The target is a Schlafen AlbA-2 domain-containing protein from the Bacteroidota/Chlorobiota group.

Target sequence: MPFSFDLNSQGYLKKRESFDLEYKQNFQLGDNLLKYIKTMVGMANNRGGEIVFGIKDSLHIPLGMTNNKFISTDPKTIDAKIREYFEPSLKWEAKEIEFEGKTFGLISVREAQEKPVL

Starting antibody Fv, numbered sequentially along each chain: VH: QVQLVQSGAEVKKPGSSVKVSCKASGGSISNFGISWVRQAPGQGLEWMGGIHPSKDILNYAQKFQGRVTITADESTSTAYMELSSLRSEDTAVYYCAREDKVDWSIFFGVWGQGTTVTVSS VL: QSVLTQPPSVSEAPRQRVTISCSGSSSNIGSNGANWYQQLPGKAPKLLIYYNNFRASGVSDRFSGSKSGTSASLAISGLQSEDEADYYCAATDSSLNSIVFGGGTQLTVL

Here is the predicted structure of the unmutated complex.
Amino acid sequence: MPFSFDLNSQGYLKKRESFDLEYKQNFQLGDNLLKYIKTMVGMANNRGGEIVFGIKDSLHIPLGMTNNKFISTDPKTIDAKIREYFEPSLKWEAKEIEFEGKTFGLISVREAQEKPVL
Amino acid sequence: QVQLVQSGAEVKKPGSSVKVSCKASGGSISNFGISWVRQAPGQGLEWMGGIHPSKDILNYAQKFQGRVTITADESTSTAYMELSSLRSEDTAVYYCAREDKVDWSIFFGVWGQGTTVTVSS
Amino acid sequence: QSVLTQPPSVSEAPRQRVTISCSGSSSNIGSNGANWYQQLPGKAPKLLIYYNNFRASGVSDRFSGSKSGTSASLAISGLQSEDEADYYCAATDSSLNSIVFGGGTQLTVL
């Protein structure tokens, strides 16, 4: 089941992180981007998955992103970085979500047709 | 959690105007859009327009252009919809709803309880 | 006439599965996906599914959504009497700069 804002009575996300779902507070470039890309490759080599930006700490609080790096980064820049380190390329997309006046980023990764992606 | 509470039911004569309020609690309407949707008795849902104060967005459905006015008072966290030149076919339940979105696709995450407006002679 | 086309009614037995279709165009469902609302008698609509297949908070996993081209579908499994309601699809329409709704589908559980 894809990510959704399924919240408990305290307003925290019910769905926990797993092999196919990872939460981060903010999107960052540099070394952090490489970490996200490794996660994406791992998801592609499994059954696909999602990385959600805007979720805080172990209680999974949907606070929203506090910077604009995700929104301002062209997905082609990310795709070029993936192709620089890994083959074959991934099937993935980026989306912006506005929910309760807060902004979230979503990266969705499809299961790879040819595995492993190295 | 954001909740939307609307003003009470209204009975109006043809040719008059009605102004329905929608107060947000648990959040500020400065931070999200509010849409207005109506439903005539036994009929479906019909979008009328919406406002997003912080993005300076205001849109009206073509059908209501010229008769509907949507405003927001950020200091009271209240949106308003005013419909003028009322006719009997404007008898409906009027809903406000919080706009959320994915990319450019808007959806309504929270709805007000509805305000019944009856237009009769 | 509704911009999005839904069957006026559907029915199915308890514990079975039903699907409700929604036909749109490239300017609405095709470009922007579809959302689904449940309306119980005398109540305000309630969000079930947004952007094709995202489930809203508190909505049972018996509800699921999908999109194919310019059409969307809502599936309800394990039907219960509490599911008797009107169901509306909706979408952002880029050419009309508007939110458009289907005409609604009345679900009966028999």

All structures and binding outcomes here are computed predictions, and none has been measured.

Q: Light-chain F54, in CDR-L2, rests against target P2. What happens with F to L at position 54?

A: The replacement is predicted to weaken binding, so the starting design stays. The candidate cannot be placed reliably on the target, which leaves no contacts to explain why.

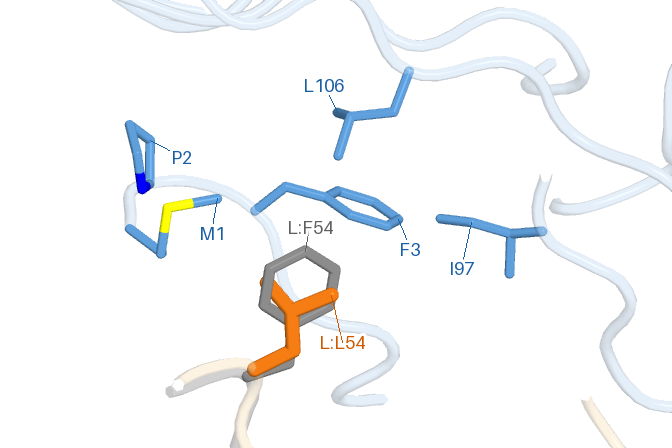
Light-chain F to L at position 54, with the old side chain gray, the new one orange, and target residues including P2, I97 and L106 blue. Each close-up shows one of several predicted models, with close polar atoms joined by dashes; the text goes by what most predictions agree on, which may be fewer bonds.

Q: Heavy-chain N31, in CDR-H1, grazes target G101, while heavy-chain F108, in CDR-H3, has no lasting target contact. What about N to L at position 31 with F to L at position 108?

A: The pair is computed to be favorable and is carried forward. L31 still only grazes target G101, and L108 makes no stable contact. The contacts do not explain the gain, and neither replacement can take the credit alone.

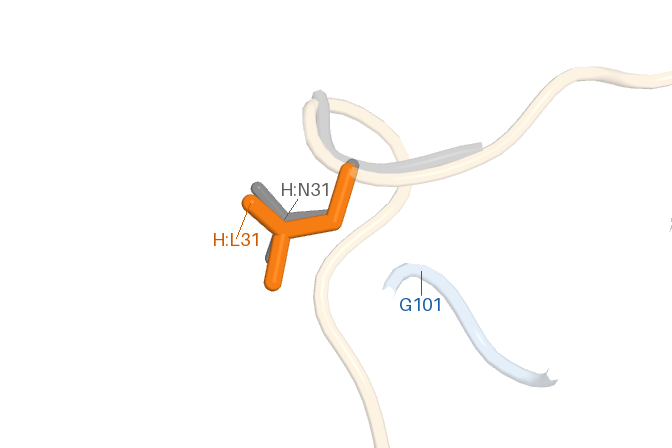
Heavy-chain N to L at position 31, beside target G101.

Q: In the best design so far, light-chain F54 lies against target P2 and L106. How does F to M at position 54 fare?

A: It is predicted to be neutral and is not adopted. M54 keeps only a faint contact with target L106, which suggests that the aromatic ring is dispensable.

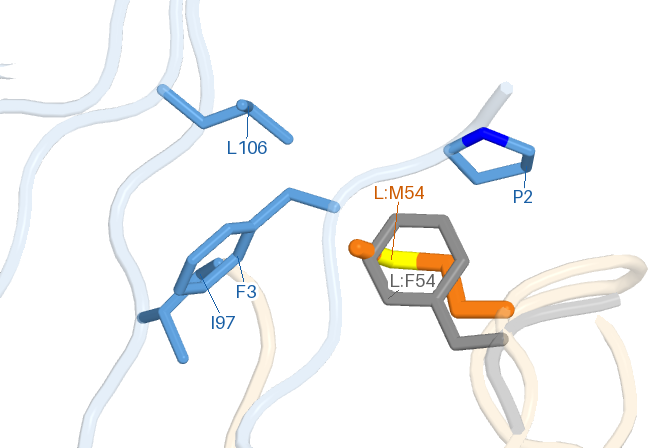
Light-chain F to M at position 54, near target P2, F3, I97 and L106.

Q: Heavy-chain W104, in CDR-H3, has no consistent contact with the target. What does W to K at position 104 do?

A: This replacement is predicted to strengthen binding and is kept. K104 finds no stable partner either, so any effect may be indirect, perhaps through loop shape or a positive charge near an acidic stretch of the target.

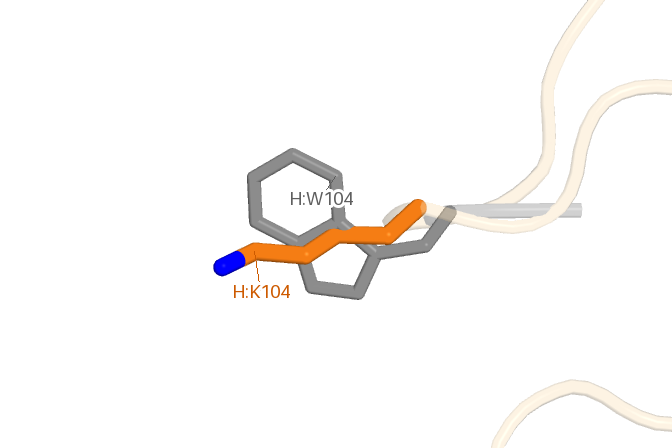
Heavy-chain W to K at position 104, with no target residue close enough to draw.

Q: Heavy-chain K55, in CDR-H2, forms a salt bridge with target E98. Light-chain S57, in CDR-L2, hydrogen-bonds to target D6 and the backbone of target F5. What follows from K to R at position 55 with S to F at position 57?

A: The candidate is computed to be unfavorable and is set aside. R55 bridges target E96 and E98, and heavy-chain H52 gains a hydrogen bond to E98. However, F57 trades serine's hydrogen bonds for contact with target L7, and heavy-chain V2 loses target E100. The losses may outweigh the gains, though the two replacements cannot be judged separately.

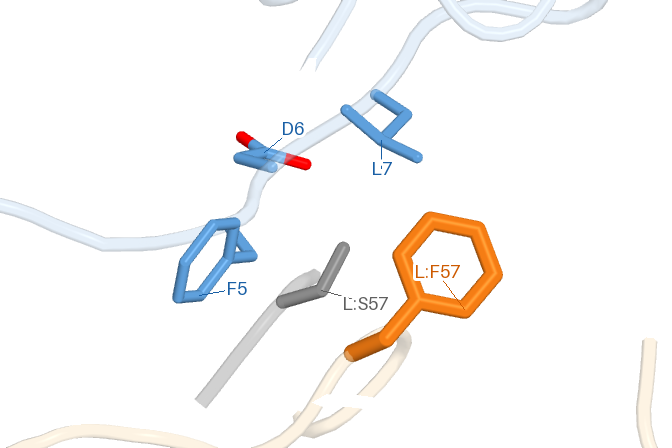
Light-chain S to F at position 57, near target F5, D6 and L7.

Q: In CDR-H3, heavy-chain D100 lies against target F99 and hydrogen-bonds to the backbone of target E100, while heavy-chain V102 contacts target K95. What of D to I at position 100 with V to P at position 102?

A: They are predicted to be strongly deleterious, and both are dropped. No reliable bound arrangement emerges. Isoleucine cannot make aspartate's side-chain hydrogen bond, and proline restricts the backbone, so either could disturb the loop.

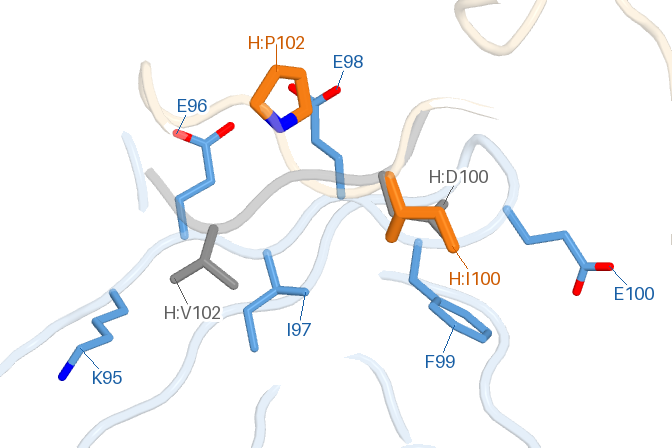
Heavy-chain D to I at position 100 and V to P at position 102, overlaid on the earlier design's pose beside target K95 through E100.

Q: Heavy-chain D103, in CDR-H3, contacts target K95 and hydrogen-bonds to the backbone of target E96 through both its backbone and its side chain. How does D to N at position 103 compare?

A: Asparagine is predicted to be beneficial and joins the best design so far. N103 keeps those contacts. Light-chain Y50 takes over from light-chain S57 in bonding to the target F5 backbone, and heavy-chain V2 loses target E100. A neutral amide plausibly preserves the hydrogen bonding while easing repulsion near the target's glutamates.

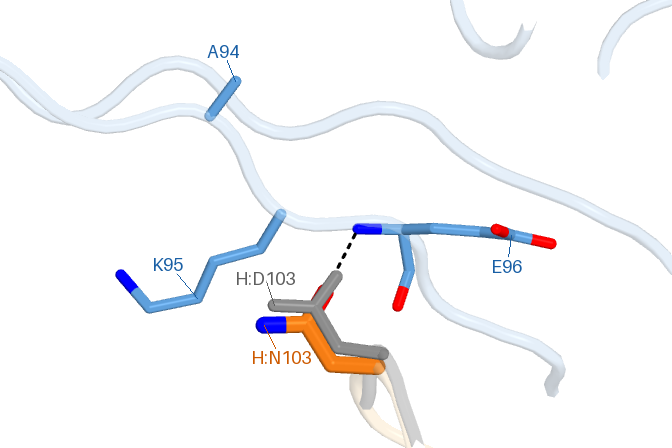
Heavy-chain D to N at position 103, beside target A94, K95 and E96.

Q: Heavy-chain L31 just brushes target G101. What comes of L to Y at position 31?

A: Predicted binding is essentially unchanged, and leucine stays. Y31 makes the same glancing contact, so the larger ring seems to find little to engage.

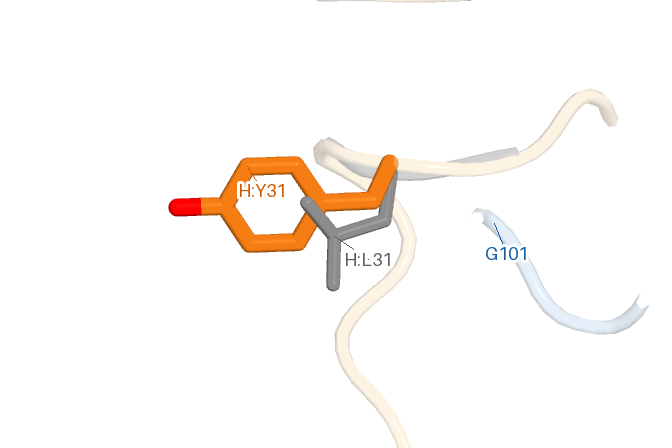
Heavy-chain L to Y at position 31, beside target G101.

Q: Heavy-chain V102 sits against target K95 and I97, and light-chain N53, in CDR-L2, against target P2. What happens with V to H at position 102 and N to M at position 53?

A: The pair is predicted to weaken binding sharply and is discarded. The complex cannot be modelled with confidence. A larger, polar histidine may fit poorly where valine sits, but M53 could also contribute.

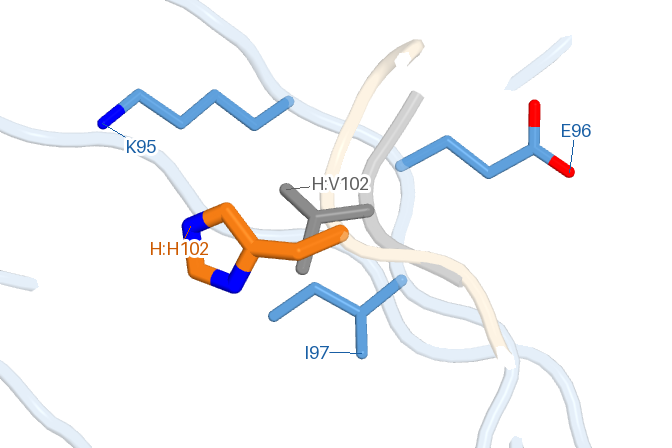
Heavy-chain V to H at position 102, near target K95, E96 and I97.

Q: Light-chain N53 contacts target P2, and light-chain F54 contacts target P2 and L106. What about N to D at position 53 with F to M at position 54?

A: Together they are computed to be favorable, and both are kept. D53 lightly touches target K95, and M54 rests against target L106. Heavy-chain V2 regains target E100, while heavy-chain N103 loses target K95 and light-chain Y50 and R55 lose hydrogen bonds to target F5 and S4. Since M54 alone is neutral in an earlier design, attraction between D53 and target K95 is a plausible cause, though D53 is not tested alone.

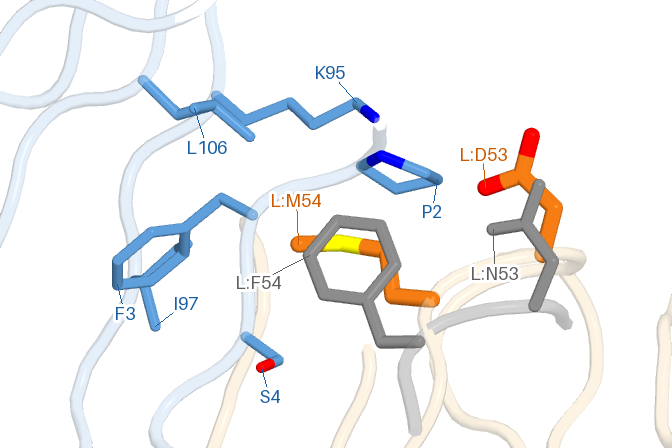
Light-chain N to D at position 53 and F to M at position 54, near target residues including P2, K95 and L106.

Q: Heavy-chain L31 skims target G101, and light-chain S57 now lies against target D6. How do L to F at position 31 and S to M at position 57 fare?

A: The candidate is predicted to be neutral, and neither replacement is retained. F31 still skims target G101, while M57 reaches target F5, D6 and F99. The broader contact brings no evident net gain.

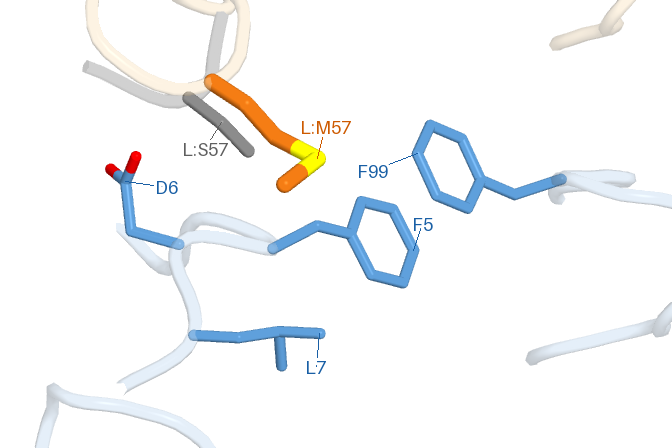
Light-chain S to M at position 57, near target F5, D6, L7 and F99.

Q: Heavy-chain D56, in CDR-H2, has no regular target partner, whereas heavy-chain D100 engages target F99 and the target E100 backbone. What results from D to G at position 56 with D to F at position 100?

A: This is computed to be highly unfavorable, so both aspartates stay. Neither new residue holds a target contact, and the antibody shifts. Light-chain D53 gains a salt bridge to target R110, but packing against target E100 and D6 is lost. Removing the D100 hydrogen bond is a likely cause, although G56 may share the blame.

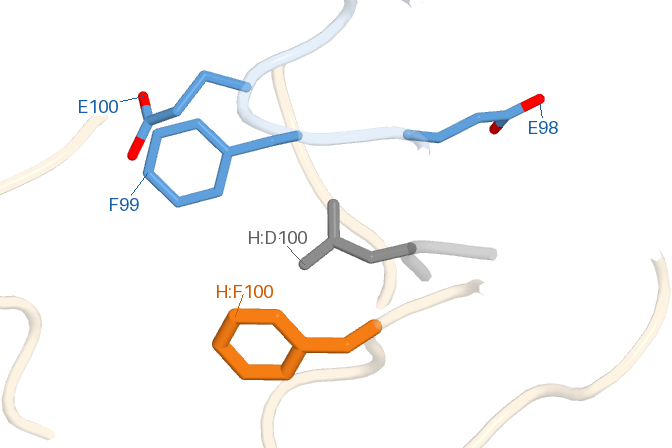
Heavy-chain D to F at position 100, beside target E98, F99 and E100.

Q: Light-chain S57 touches target D6. What does S to R at position 57 do on its own?

A: The predicted effect is neutral, and serine remains. R57 contacts target F5, D6, L7 and F99, hydrogen-bonds to the F5 backbone, and forms a salt bridge with target E100. The cost of ordering a long, charged side chain and stripping away its water may cancel these gains.

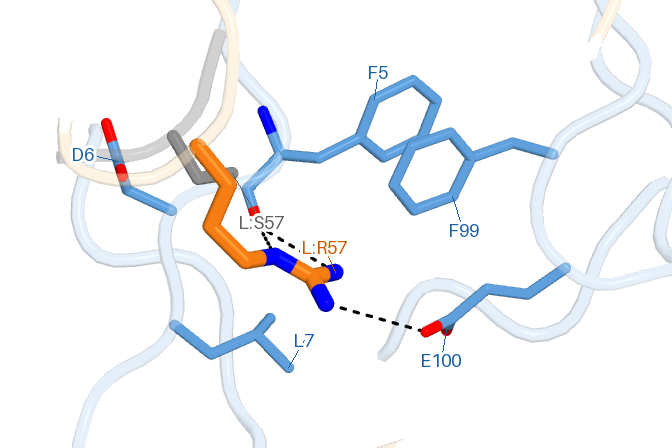
Light-chain S to R at position 57, near target F5, D6, L7, F99 and E100.

Q: Heavy-chain D100 meets target F99 and bonds to the target E100 backbone. What about D to M at position 100 alone?

A: Methionine is predicted to weaken binding greatly and is rejected. It still contacts target F99, but the hydrogen bond disappears. Heavy-chain V2 also loses target E100, and light-chain S57 and G58 lose target D6. This fits the isoleucine and phenylalanine candidates: hydrophobic bulk apparently cannot substitute for aspartate's short polar anchor.

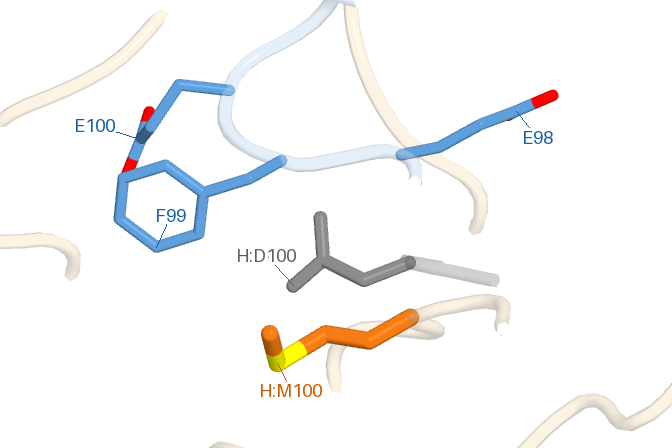
Heavy-chain D to M at position 100, beside target E98, F99 and E100.

Q: Heavy-chain F32, in CDR-H1, grazes target E100 and G101, and light-chain S57 contacts target D6. What follows from F to N at position 32 with S to Y at position 57?

A: The combination is predicted to be deleterious and is left behind. N32 keeps the faint contacts, and Y57 lies against target F5 and D6. Heavy-chain D100 gains contact with target E98, while heavy-chain V2 loses target E100. An aromatic ring at position 57 may be awkward, but both candidates carrying one also change another residue.

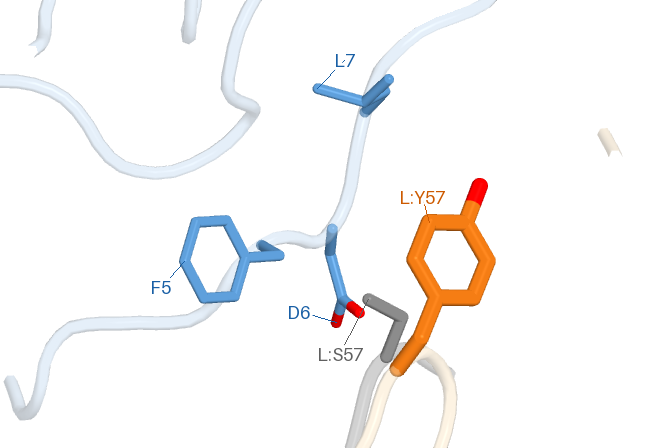
Light-chain S to Y at position 57, near target F5, D6 and L7.

Q: Heavy-chain K101, in CDR-H3, lies against target E98, and their backbones are hydrogen-bonded. How does K to V at position 101 fare?

A: Valine is computed to be very unfavorable, so lysine stays. V101 retains both kinds of contact, yet the antibody moves on the target. The loss of positive charge beside a glutamate, or branching close to the backbone, may be responsible.

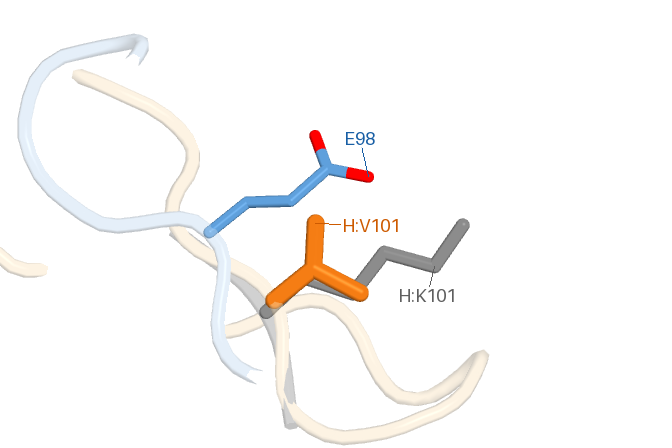
Heavy-chain K to V at position 101, beside target E98.

Q: Heavy-chain V102 nestles against target K95 and I97. What happens with V to T at position 102?

A: Threonine is predicted to weaken binding and is not kept. T102 holds on to target K95 but loses I97. The two side chains are similar in shape, so exchanging a methyl for a hydroxyl probably spoils a hydrophobic contact.

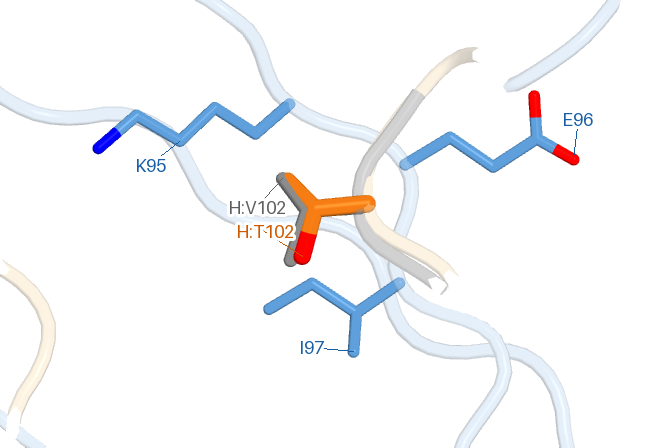
Heavy-chain V to T at position 102, near target K95, E96 and I97.

The best design overall carries heavy-chain N to L at position 31, D to N at position 103, W to K at position 104 and F to L at position 108, with light-chain N to D at position 53 and F to M at position 54. It is predicted to bind far better than the start, with a confidently modelled interface.

Final sequence: VH: QVQLVQSGAEVKKPGSSVKVSCKASGGSISLFGISWVRQAPGQGLEWMGGIHPSKDILNYAQKFQGRVTITADESTSTAYMELSSLRSEDTAVYYCAREDKVNKSIFLGVWGQGTTVTVSS VL: QSVLTQPPSVSEAPRQRVTISCSGSSSNIGSNGANWYQQLPGKAPKLLIYYNDMRASGVSDRFSGSKSGTSASLAISGLQSEDEADYYCAATDSSLNSIVFGGGTQLTVL

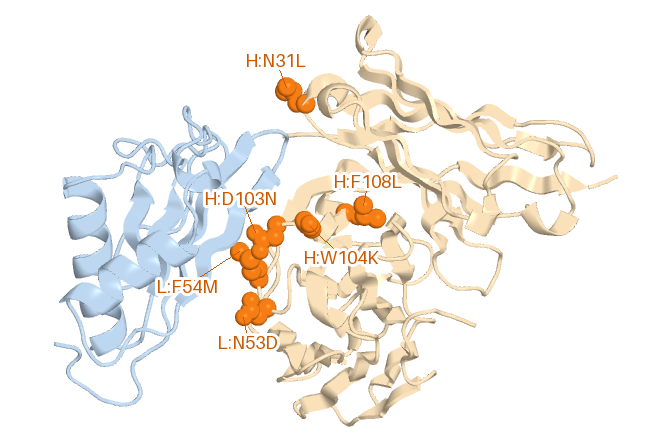
The whole final complex, with the target pale blue, the binder pale orange, and side chains that differ from the start as orange spheres.

The predictions favor a CDR-H3 that pairs backbone to backbone with the target strand at E96 and E98. On the heavy chain, they favor aspartate at 100 to bond to the target E100 backbone, lysine at 101 beside target E98, nonpolar valine at 102 against target K95 and I97, neutral asparagine at 103, and lysine over tryptophan at 104. Heavy-chain K55 and R98 supply salt bridges to target E98 and E100. On the light chain, Y51 meets target K95, D53 with M54 is favored as a pair, and a small serine at 57 suffices beside target D6.

The predictions argue against hydrophobic residues at heavy-chain 100, valine at 101, polar residues at 102 and leucine at light-chain 54, and less certainly against proline at heavy-chain 102 and aromatic rings at light-chain 57. Going larger than leucine at heavy-chain 31, or adding contacts at light-chain 57, brings no predicted benefit.